Side-chain swaps in a minibinder against Cmr5

The target was the CRISPR type III-B/RAMP module-associated protein Cmr5 from Acetivibrio mesophilus.

Target sequence: MSRRRVEEMMDRAVDIISEKFSEQGKIPKEMEGYIASFGMSIRQSGLLTATAFYENKNSEKKKNRSNLMLAILDLIKDGQENEEDSLFEYVRKNKDKDLLLKEKIMDAATALKMAMRVFEFNEESMGEE

Starting binder sequence: MTLRERKELIFADYAEFAEKGLVDDELDDAFEKLLNSGIAGDEESMRKFASEVERIIAKKRKKQ

Modelled complex:
């Protein structure tokens, strides 16, 4: 883990959260769970398989997961032009750099997790208890 | 073959199917259960869902 890289990603991570995940200053509560589960999925299944699983768009309720993968791609490409369509494709094309990519992707996930703390989470719907 | 070795083969097969655009809801739902059981550390569930994913993959390869 590179603290410098995480710190350097923070401003853009906040911008991404604000633009893509926030409505009325609040973000979906499940987003922290998705980030934690993604990290554990990498440990369980490897980077390539984990990105494939998280990018699956077979259901509308998986939109936040696939958007999280796009956010990570944005951060590791240093916020500039994304030539690849997806994080899965980027990982697949760069298999020879697996350890470096894993570190960068985990740093990006950490930056997103920390950036989410700047926002309020939706209390699961209704807000009743 | 150990459960760990079975899972490694399953994970490689899933990535192959994803690369070819062949992951449908049936495979994805079964794979999610396997992944979540591994995260939870539930070995009985891992064996159950590994067998299910293996069956689905085998079925889909016959149709190729």
């Amino acid at each position: 883990m590179s603290r410098r890289r995480v710190e350097e990603m923070m401003d853009r991570a906040v911008d991404i959260i604000s633009e893509k995940f926030s409505e009325q200053g609040k973000i979906p509560k499940e987003m922290e769970g998705y980030i934690a589960s993604f990290g554990m999925s990498i440990r369980q299944s490897g980077l390539l398989t984990a990105t494939a699983f998280y990018e699956n768009k077979n259901s509308e309720k998986k939109k936040n997961r696939s958007n999280l993968m796009l956010a990570i791609l944005d951060l590791i490409k240093d916020g500039q032009e994304n030539e690849e369509d997806s994080l899965f494709e980027y990982v697949r094309k760069n298999k020879d750099k697996d350890l470096l990519l894993k570190e960068k992707i985990m740093d990006a996930a950490t930056a997103l997790k920390m950036a989410m703390r700047v926002f309020e989470f939706n209390e699961e719907s209704m807000g009743e208890e | 073959m150990t459960l760990r070795e079975r899972k490694e083969l399953i994970f490689a097969d899933y990535a192959e199917f994803a690369e070819k655009g062949l992951v449908d809801d049936e495979l994805d739902d079964a794979f999610e259960k396997l992944l979540n059981s591994g995260i939870a550390g539930d070995e009985e569930s891992m064996r159950k869902f590994a067998s299910e994913v293996e069956r689905i993959i085998a079925k889909k390869r016959k149709k190729q």

All structures and effects on binding described here were predicted by computer, and none was measured at the bench.

Design 1. The starting binder, as the first parent, received D28W+I39G in its second helix. D28 had rested against target F53 and N56, with a hydrogen bond to N56 and a salt bridge to target K62, while I39 had touched target M40. The pair underperformed badly in silico and was dropped. No reliable pose emerged. A bulky indole in a polar site and the loss of a hydrophobic side chain were both plausible causes, but their effects could not be separated.

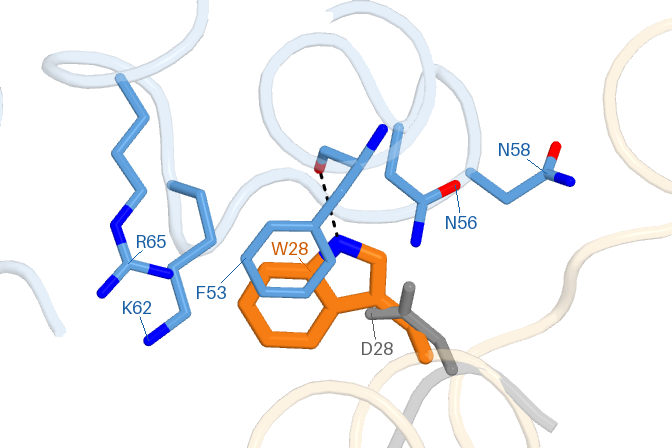
Binder swap D28W near target F53, N56 and K62, with the old side chain in gray, the new one in orange and target residues in blue. Dashes in these pictures mark polar contacts in a single prediction; the description keeps to bonds found in a majority of the models.

Design 2. K7L replaced a lysine in the binder's first helix that had hydrogen-bonded to target Q44. The calculation disfavored the swap, and K7 stayed. The variant could not be placed on the target with any certainty. A leucine side chain cannot donate a hydrogen bond, so losing the link to Q44 was the likely cost.

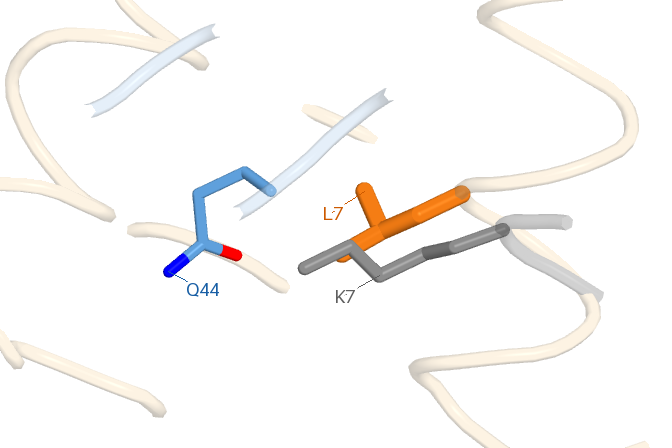
Binder swap K7L beside target Q44.

Design 3. L35G removed a second-helix side chain that had lain against target S41 and F53. This design underperformed the parent by a wide margin and was discarded. Its binding position was left unresolved. Glycine probably left a gap beside the target's aromatic ring, and its flexibility may also have loosened the helix.

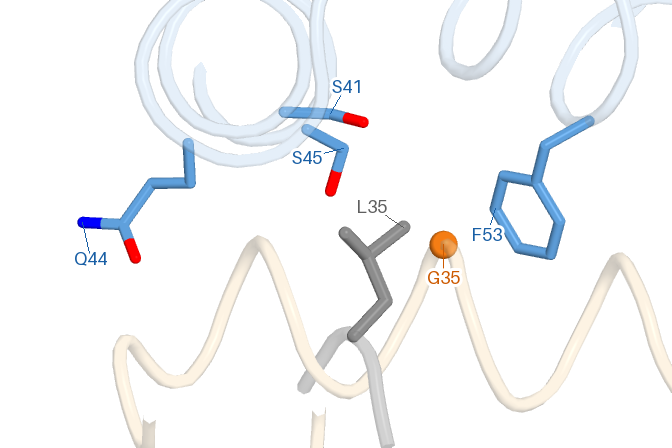
Binder swap L35G with target S41, Q44, S45 and F53.

Design 4. F11Y+G38A changed a residue in each helix. F11 had sat against target Q44, S45 and T49, with a backbone hydrogen bond to T49, whereas G38 had only grazed Q44. The design outperformed the parent in silico and took its place. Y11 kept the backbone bond and added a hydrogen bond to Q44, and the new methyl group of A38 settled against that same glutamine. Either contact could have helped, as could alanine's greater tendency to form a helix.

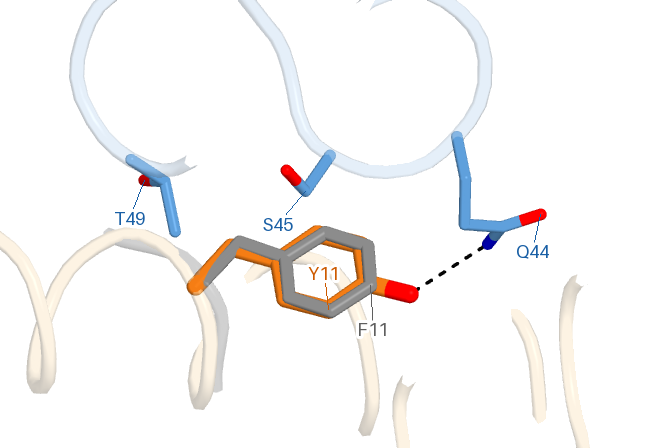
Binder swap F11Y with target Q44, S45 and T49.

Design 5. E19D shortened a first-helix acid that, in the new parent, had leaned on target F88 and R92 and formed a salt bridge with target K95. It was disfavored by the calculation and was not kept. D19 still touched F88 and R92, but its salt bridge moved to R92. Keeping the charge was evidently not enough, perhaps because the shorter chain offered this patch less nonpolar surface.

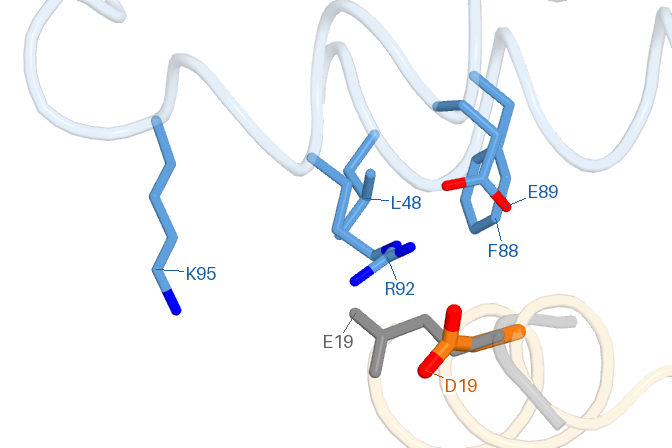
Binder swap E19D near target F88, R92 and K95.

Design 6. D28N neutralized the aspartate that had contacted target F53, hydrogen-bonded to target N56 and paired with target K62. The result was about level with the parent, which was retained. N28 remained against F53 and N56 without the hydrogen bond or the salt bridge. Those bonds therefore seemed to add little, as often happens when water competes for polar groups.

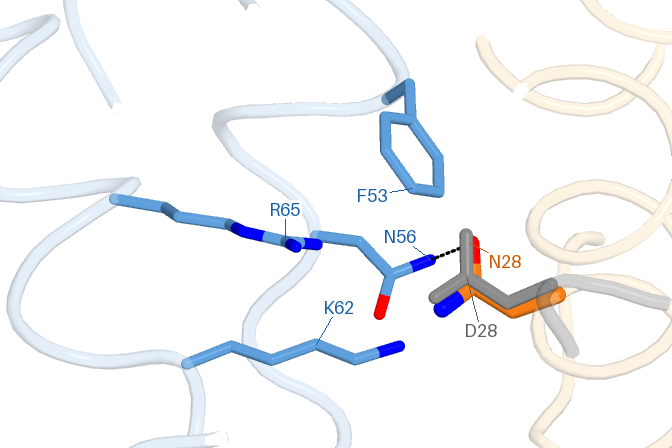
Binder swap D28N with target F53, N56, K62 and R65.

Design 7. L35V put a shorter hydrophobic residue where leucine had reached target S41, Q44 and F53. The calculation strongly disfavored it, so leucine remained. There was no dependable pose to inspect. Valine branches close to the backbone and suits helices less well, and together with the glycine result this suggested that the site needed leucine's reach or its support of the helix.

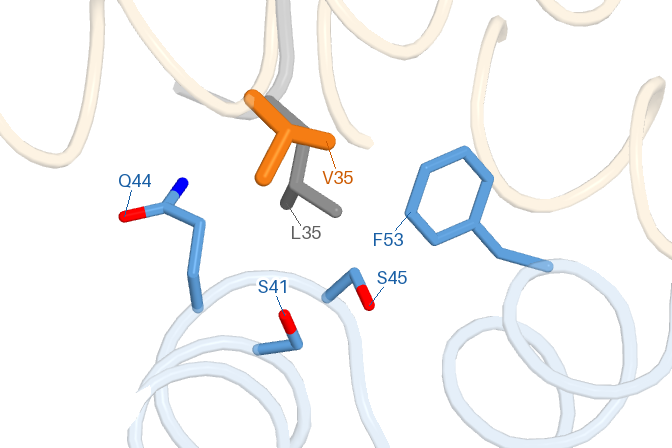
Binder swap L35V, laid onto the parent's pose, with target S41, Q44, S45 and F53.

Design 8. E19Y+D25K replaced two acidic residues. E19 had contacted target F88 and R92 and paired with target K95, while D25, in the second helix, had only brushed target N58. In silico the combination outperformed the parent, and both swaps were carried forward. Y19 lay against F88 and R92 with no salt bridge, and K25 stayed at the fringe of N58. An aromatic ring can pack well with both phenylalanine and the flat end of arginine, which may explain the gain, although the binder's reduced negative charge could also have contributed.

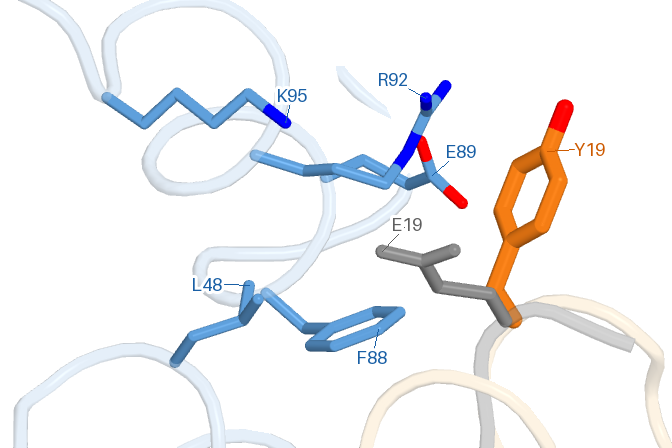
Binder swap E19Y near target F88, R92 and K95.

Design 9. Y19R+F31L exchanged the tyrosine facing target F88 and R92, along with a second-helix phenylalanine that had covered target T49 and F53. The design underperformed severely and was set aside. The binder shifted on the target: R19 touched target E103 and M106 and formed salt bridges with target E103 and D107, while L31 met target M114. Hydrogen bonds from binder Y11, Y14 and the V23 backbone to target Q44, N56 and N58, respectively, disappeared. Removing both rings probably undermined the original fit, and arginine may also have been repelled by target R92.

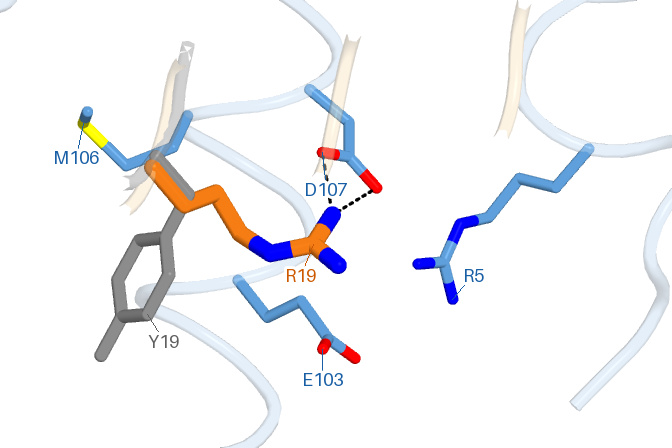
Binder swap Y19R, with the parent laid onto the new pose, near target R5, E103, M106 and D107.

Design 10. D24L+F31K altered a loop residue that had scarcely reached target N58 and the ring that had rested on target T49 and F53. It was heavily disfavored by the calculation, leaving the parent unchanged. The prediction did not settle on a credible complex. Placing a charged lysine in a largely nonpolar contact seemed the likelier problem, though D24L was never tested alone.

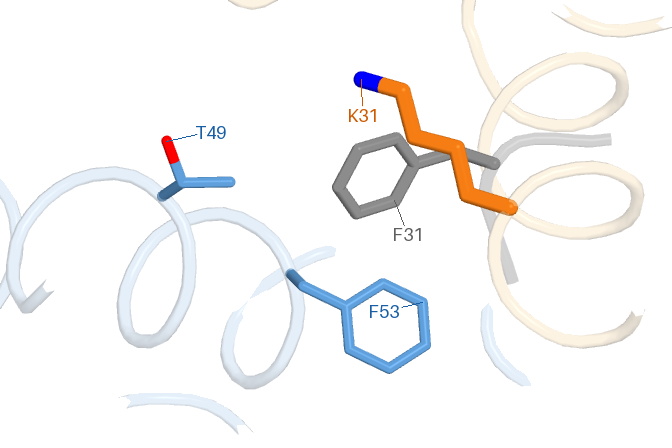
Binder swap F31K, laid onto the parent's pose, with target T49 and F53.

Design 11. Y11R+A15V changed residues a turn apart in the first helix. Y11 had contacted target Q44, S45 and T49, with hydrogen bonds to Q44 and, through the backbone, T49; A15 had touched target L48. The pair greatly underperformed the parent and was dropped. R11 bonded to the Q44 backbone and still touched S45 and T49, but the bond to T49 was gone, while V15 spread across target L48, T49 and F88. Binder Y19 lost its contact with F88, and binder Y14 its bond to target N56. The larger valine may have crowded the helix out of position, or arginine may have fitted poorly.

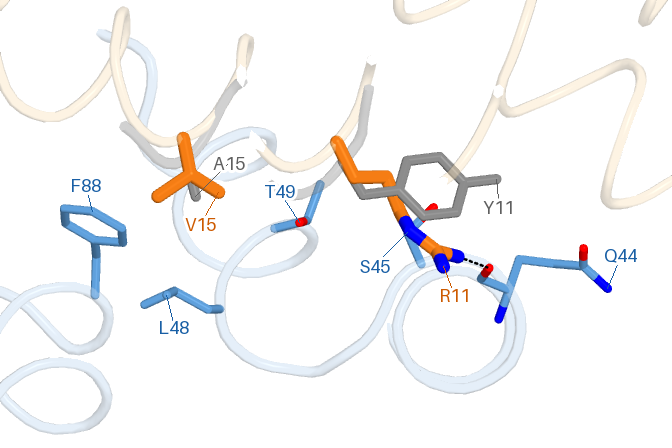
Binder swaps Y11R+A15V with target Q44, S45, L48, T49 and F88.

Design 12. D28E+A38L lengthened two second-helix side chains, of which D28 had hydrogen-bonded to target N56 and A38 had abutted target Q44. The calculation disfavored this design by a large margin, and neither swap was kept. E28 held the N56 bond, reached target F53 and S59 and formed a salt bridge with target R65, while L38 stayed on Q44. However, binder Y11 moved its hydrogen bond from the side chain of Q44 to its backbone, and binder Y14 lost its bond to N56. The added bulk apparently made new contacts at the expense of neighboring ones.

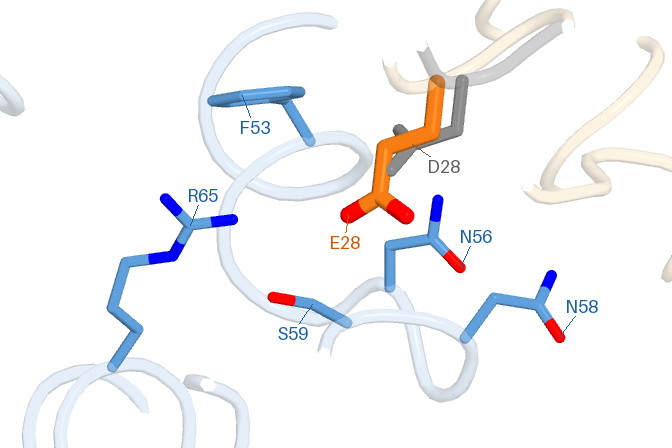
Binder swap D28E near target F53, N56, S59 and R65.

Design 13. Y11A cut back the tyrosine that had lain across target Q44, S45 and T49 and hydrogen-bonded to Q44. The swap was favored by the calculation, and this design became the parent. A11 preserved the S45 and T49 contacts and the backbone bond to T49. Binder K7 gained a hydrogen bond to the Q44 backbone, and binder L35 moved from Q44 to target S41. The ring was thus dispensable, and removing it may have let the first helix sit more comfortably against the target.

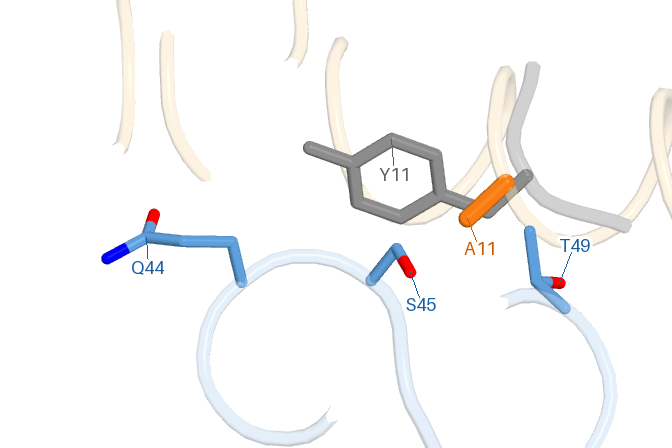
Binder swap Y11A with target Q44, S45 and T49.

Design 14. R4E+A11Y reversed the charge of a first-helix residue with no lasting target contact and restored tyrosine where alanine had touched target S45 and T49. It underperformed in silico and was not adopted. E4 found no stable partner on the target. Y11 regained its bond to target Q44, while binder K7 lost its bond to that residue's backbone. Undoing the previous swap could account for the decline, so the effect of R4E remained unclear.

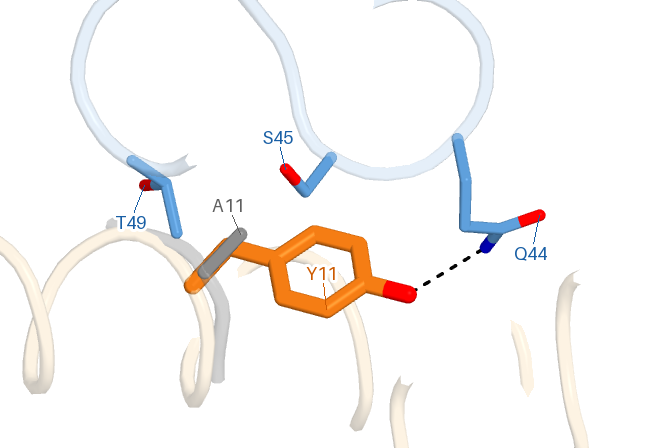
Binder swap A11Y with target Q44, S45 and T49.

Design 15. E8Q removed the charge from another first-helix residue that had made no consistent contact with the target. The calculation showed essentially no preference, and the parent stood. Q8 likewise did not engage the target. Binder L35 picked up target Q44, and binder K7 lost its bond to the Q44 backbone, which suggested that this bond alone did not explain the advantage of A11.

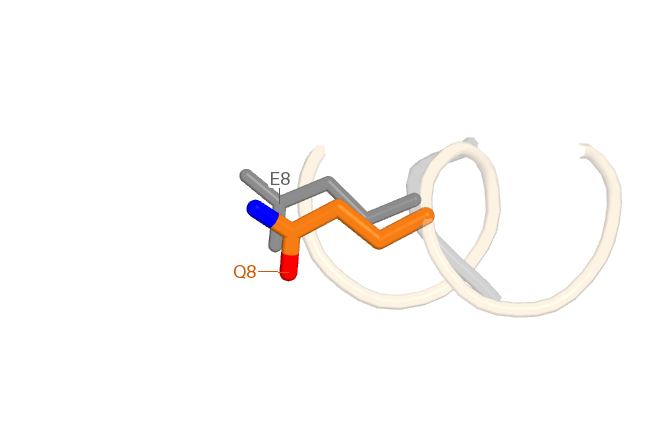
Binder swap E8Q, with no target residue near enough to be drawn.

Design 16. A11Y+Y14F enlarged the alanine next to target S45 and T49 and took the hydroxyl from a first-helix tyrosine that had rested on target T49, A52 and F53. The design was strongly disfavored and was discarded. Y11 again bonded to target Q44 as binder K7 lost its bond to that backbone, and F14 kept A52 and F53 but no longer touched T49. The decline was steeper than in design 14, which also carried A11Y, hinting that the Y14 hydroxyl mattered, though Y14F was not tested alone.

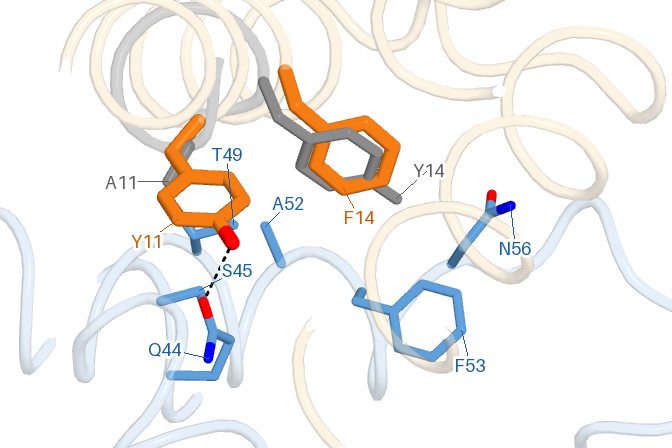
Binder swaps A11Y+Y14F near target Q44, S45, T49, A52 and F53.

Design 17. Y19D placed a short acid where the ring had met target F88 and R92. It underperformed the parent markedly, and tyrosine was retained. No trustworthy pose was obtained. Aspartate had now fared worse than both glutamate and tyrosine here, consistent with a need for a side chain large enough to cover the patch.

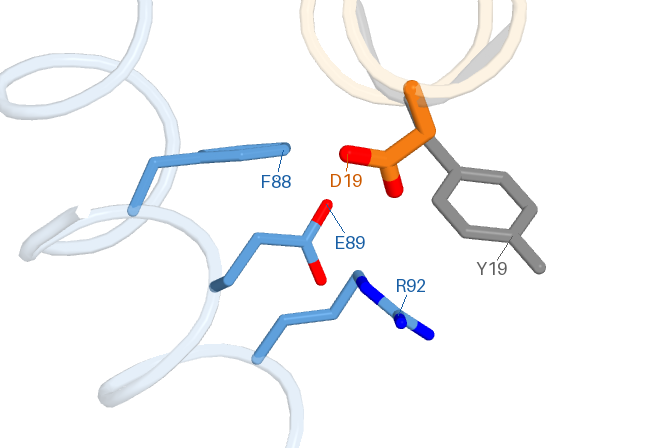
Binder swap Y19D, laid onto the parent's pose, with target F88, E89 and R92.

Design 18. L35V was made in the current parent, where leucine had contacted target S41 and F53. Once again the calculation strongly disfavored it, and it was dropped. V35 only skimmed target S41 and S45 and did not reach F53, and binder K7 lost its bond to the backbone of target Q44. This supported the inference that valine was too short for the site.

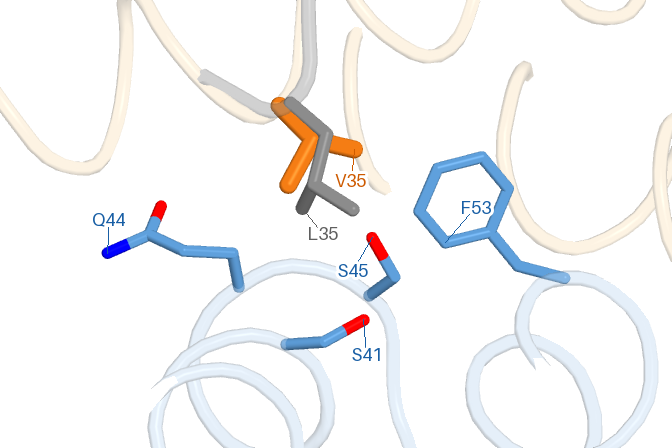
Binder swap L35V with target S41, Q44, S45 and F53.

Design 13 was the best overall. It carried F11A+E19Y+D25K+G38A relative to the starting binder, far outperformed it in silico, and had an interface that was predicted with confidence.

Final binder sequence: MTLRERKELIAADYAEFAYKGLVDKELDDAFEKLLNSAIAGDEESMRKFASEVERIIAKKRKKQ

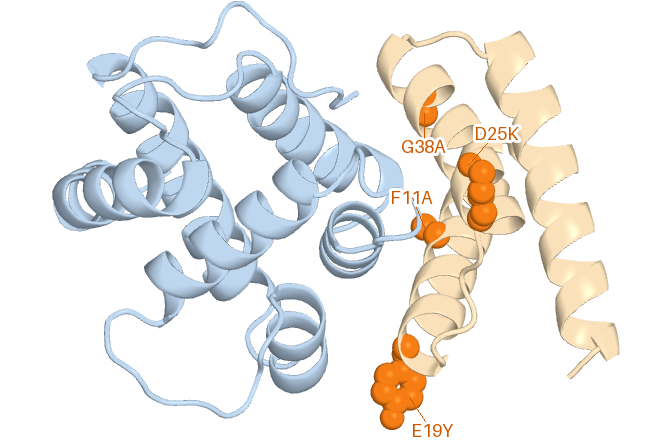
The final complex, with the target in pale blue, the binder in pale orange and the side chains that differ from the start as orange spheres.

Taken together, the predictions favored a binder that surrounded target T49 and F53 with the aromatic rings of Y14 and F31 and a full-length leucine at position 35. The evidence was firmest for L35, since the two rings were changed only in paired swaps. Binder position 19 did best with a tyrosine against target F88 and R92. Small side chains suited the sites near target Q44 to T49: alanine outperformed tyrosine at binder position 11, and designs that enlarged A15 or A38, each alongside another swap, were strongly disfavored.

Among the polar contacts, the predictions favored lysine at binder position 7 for hydrogen bonding to target Q44, while position 28 accepted either aspartate or asparagine beside target N56. Binder V23, E32 and I39 met target N58, R65 and M40, respectively, but their individual worth was not tested. The calculations argued against shortening L35, placing aspartate at 19 or leucine at 7 and, less certainly, enlarging residue 28, replacing F31 or removing the Y14 hydroxyl. Side chains that fitted their space appeared to matter more for predicted binding than added salt bridges.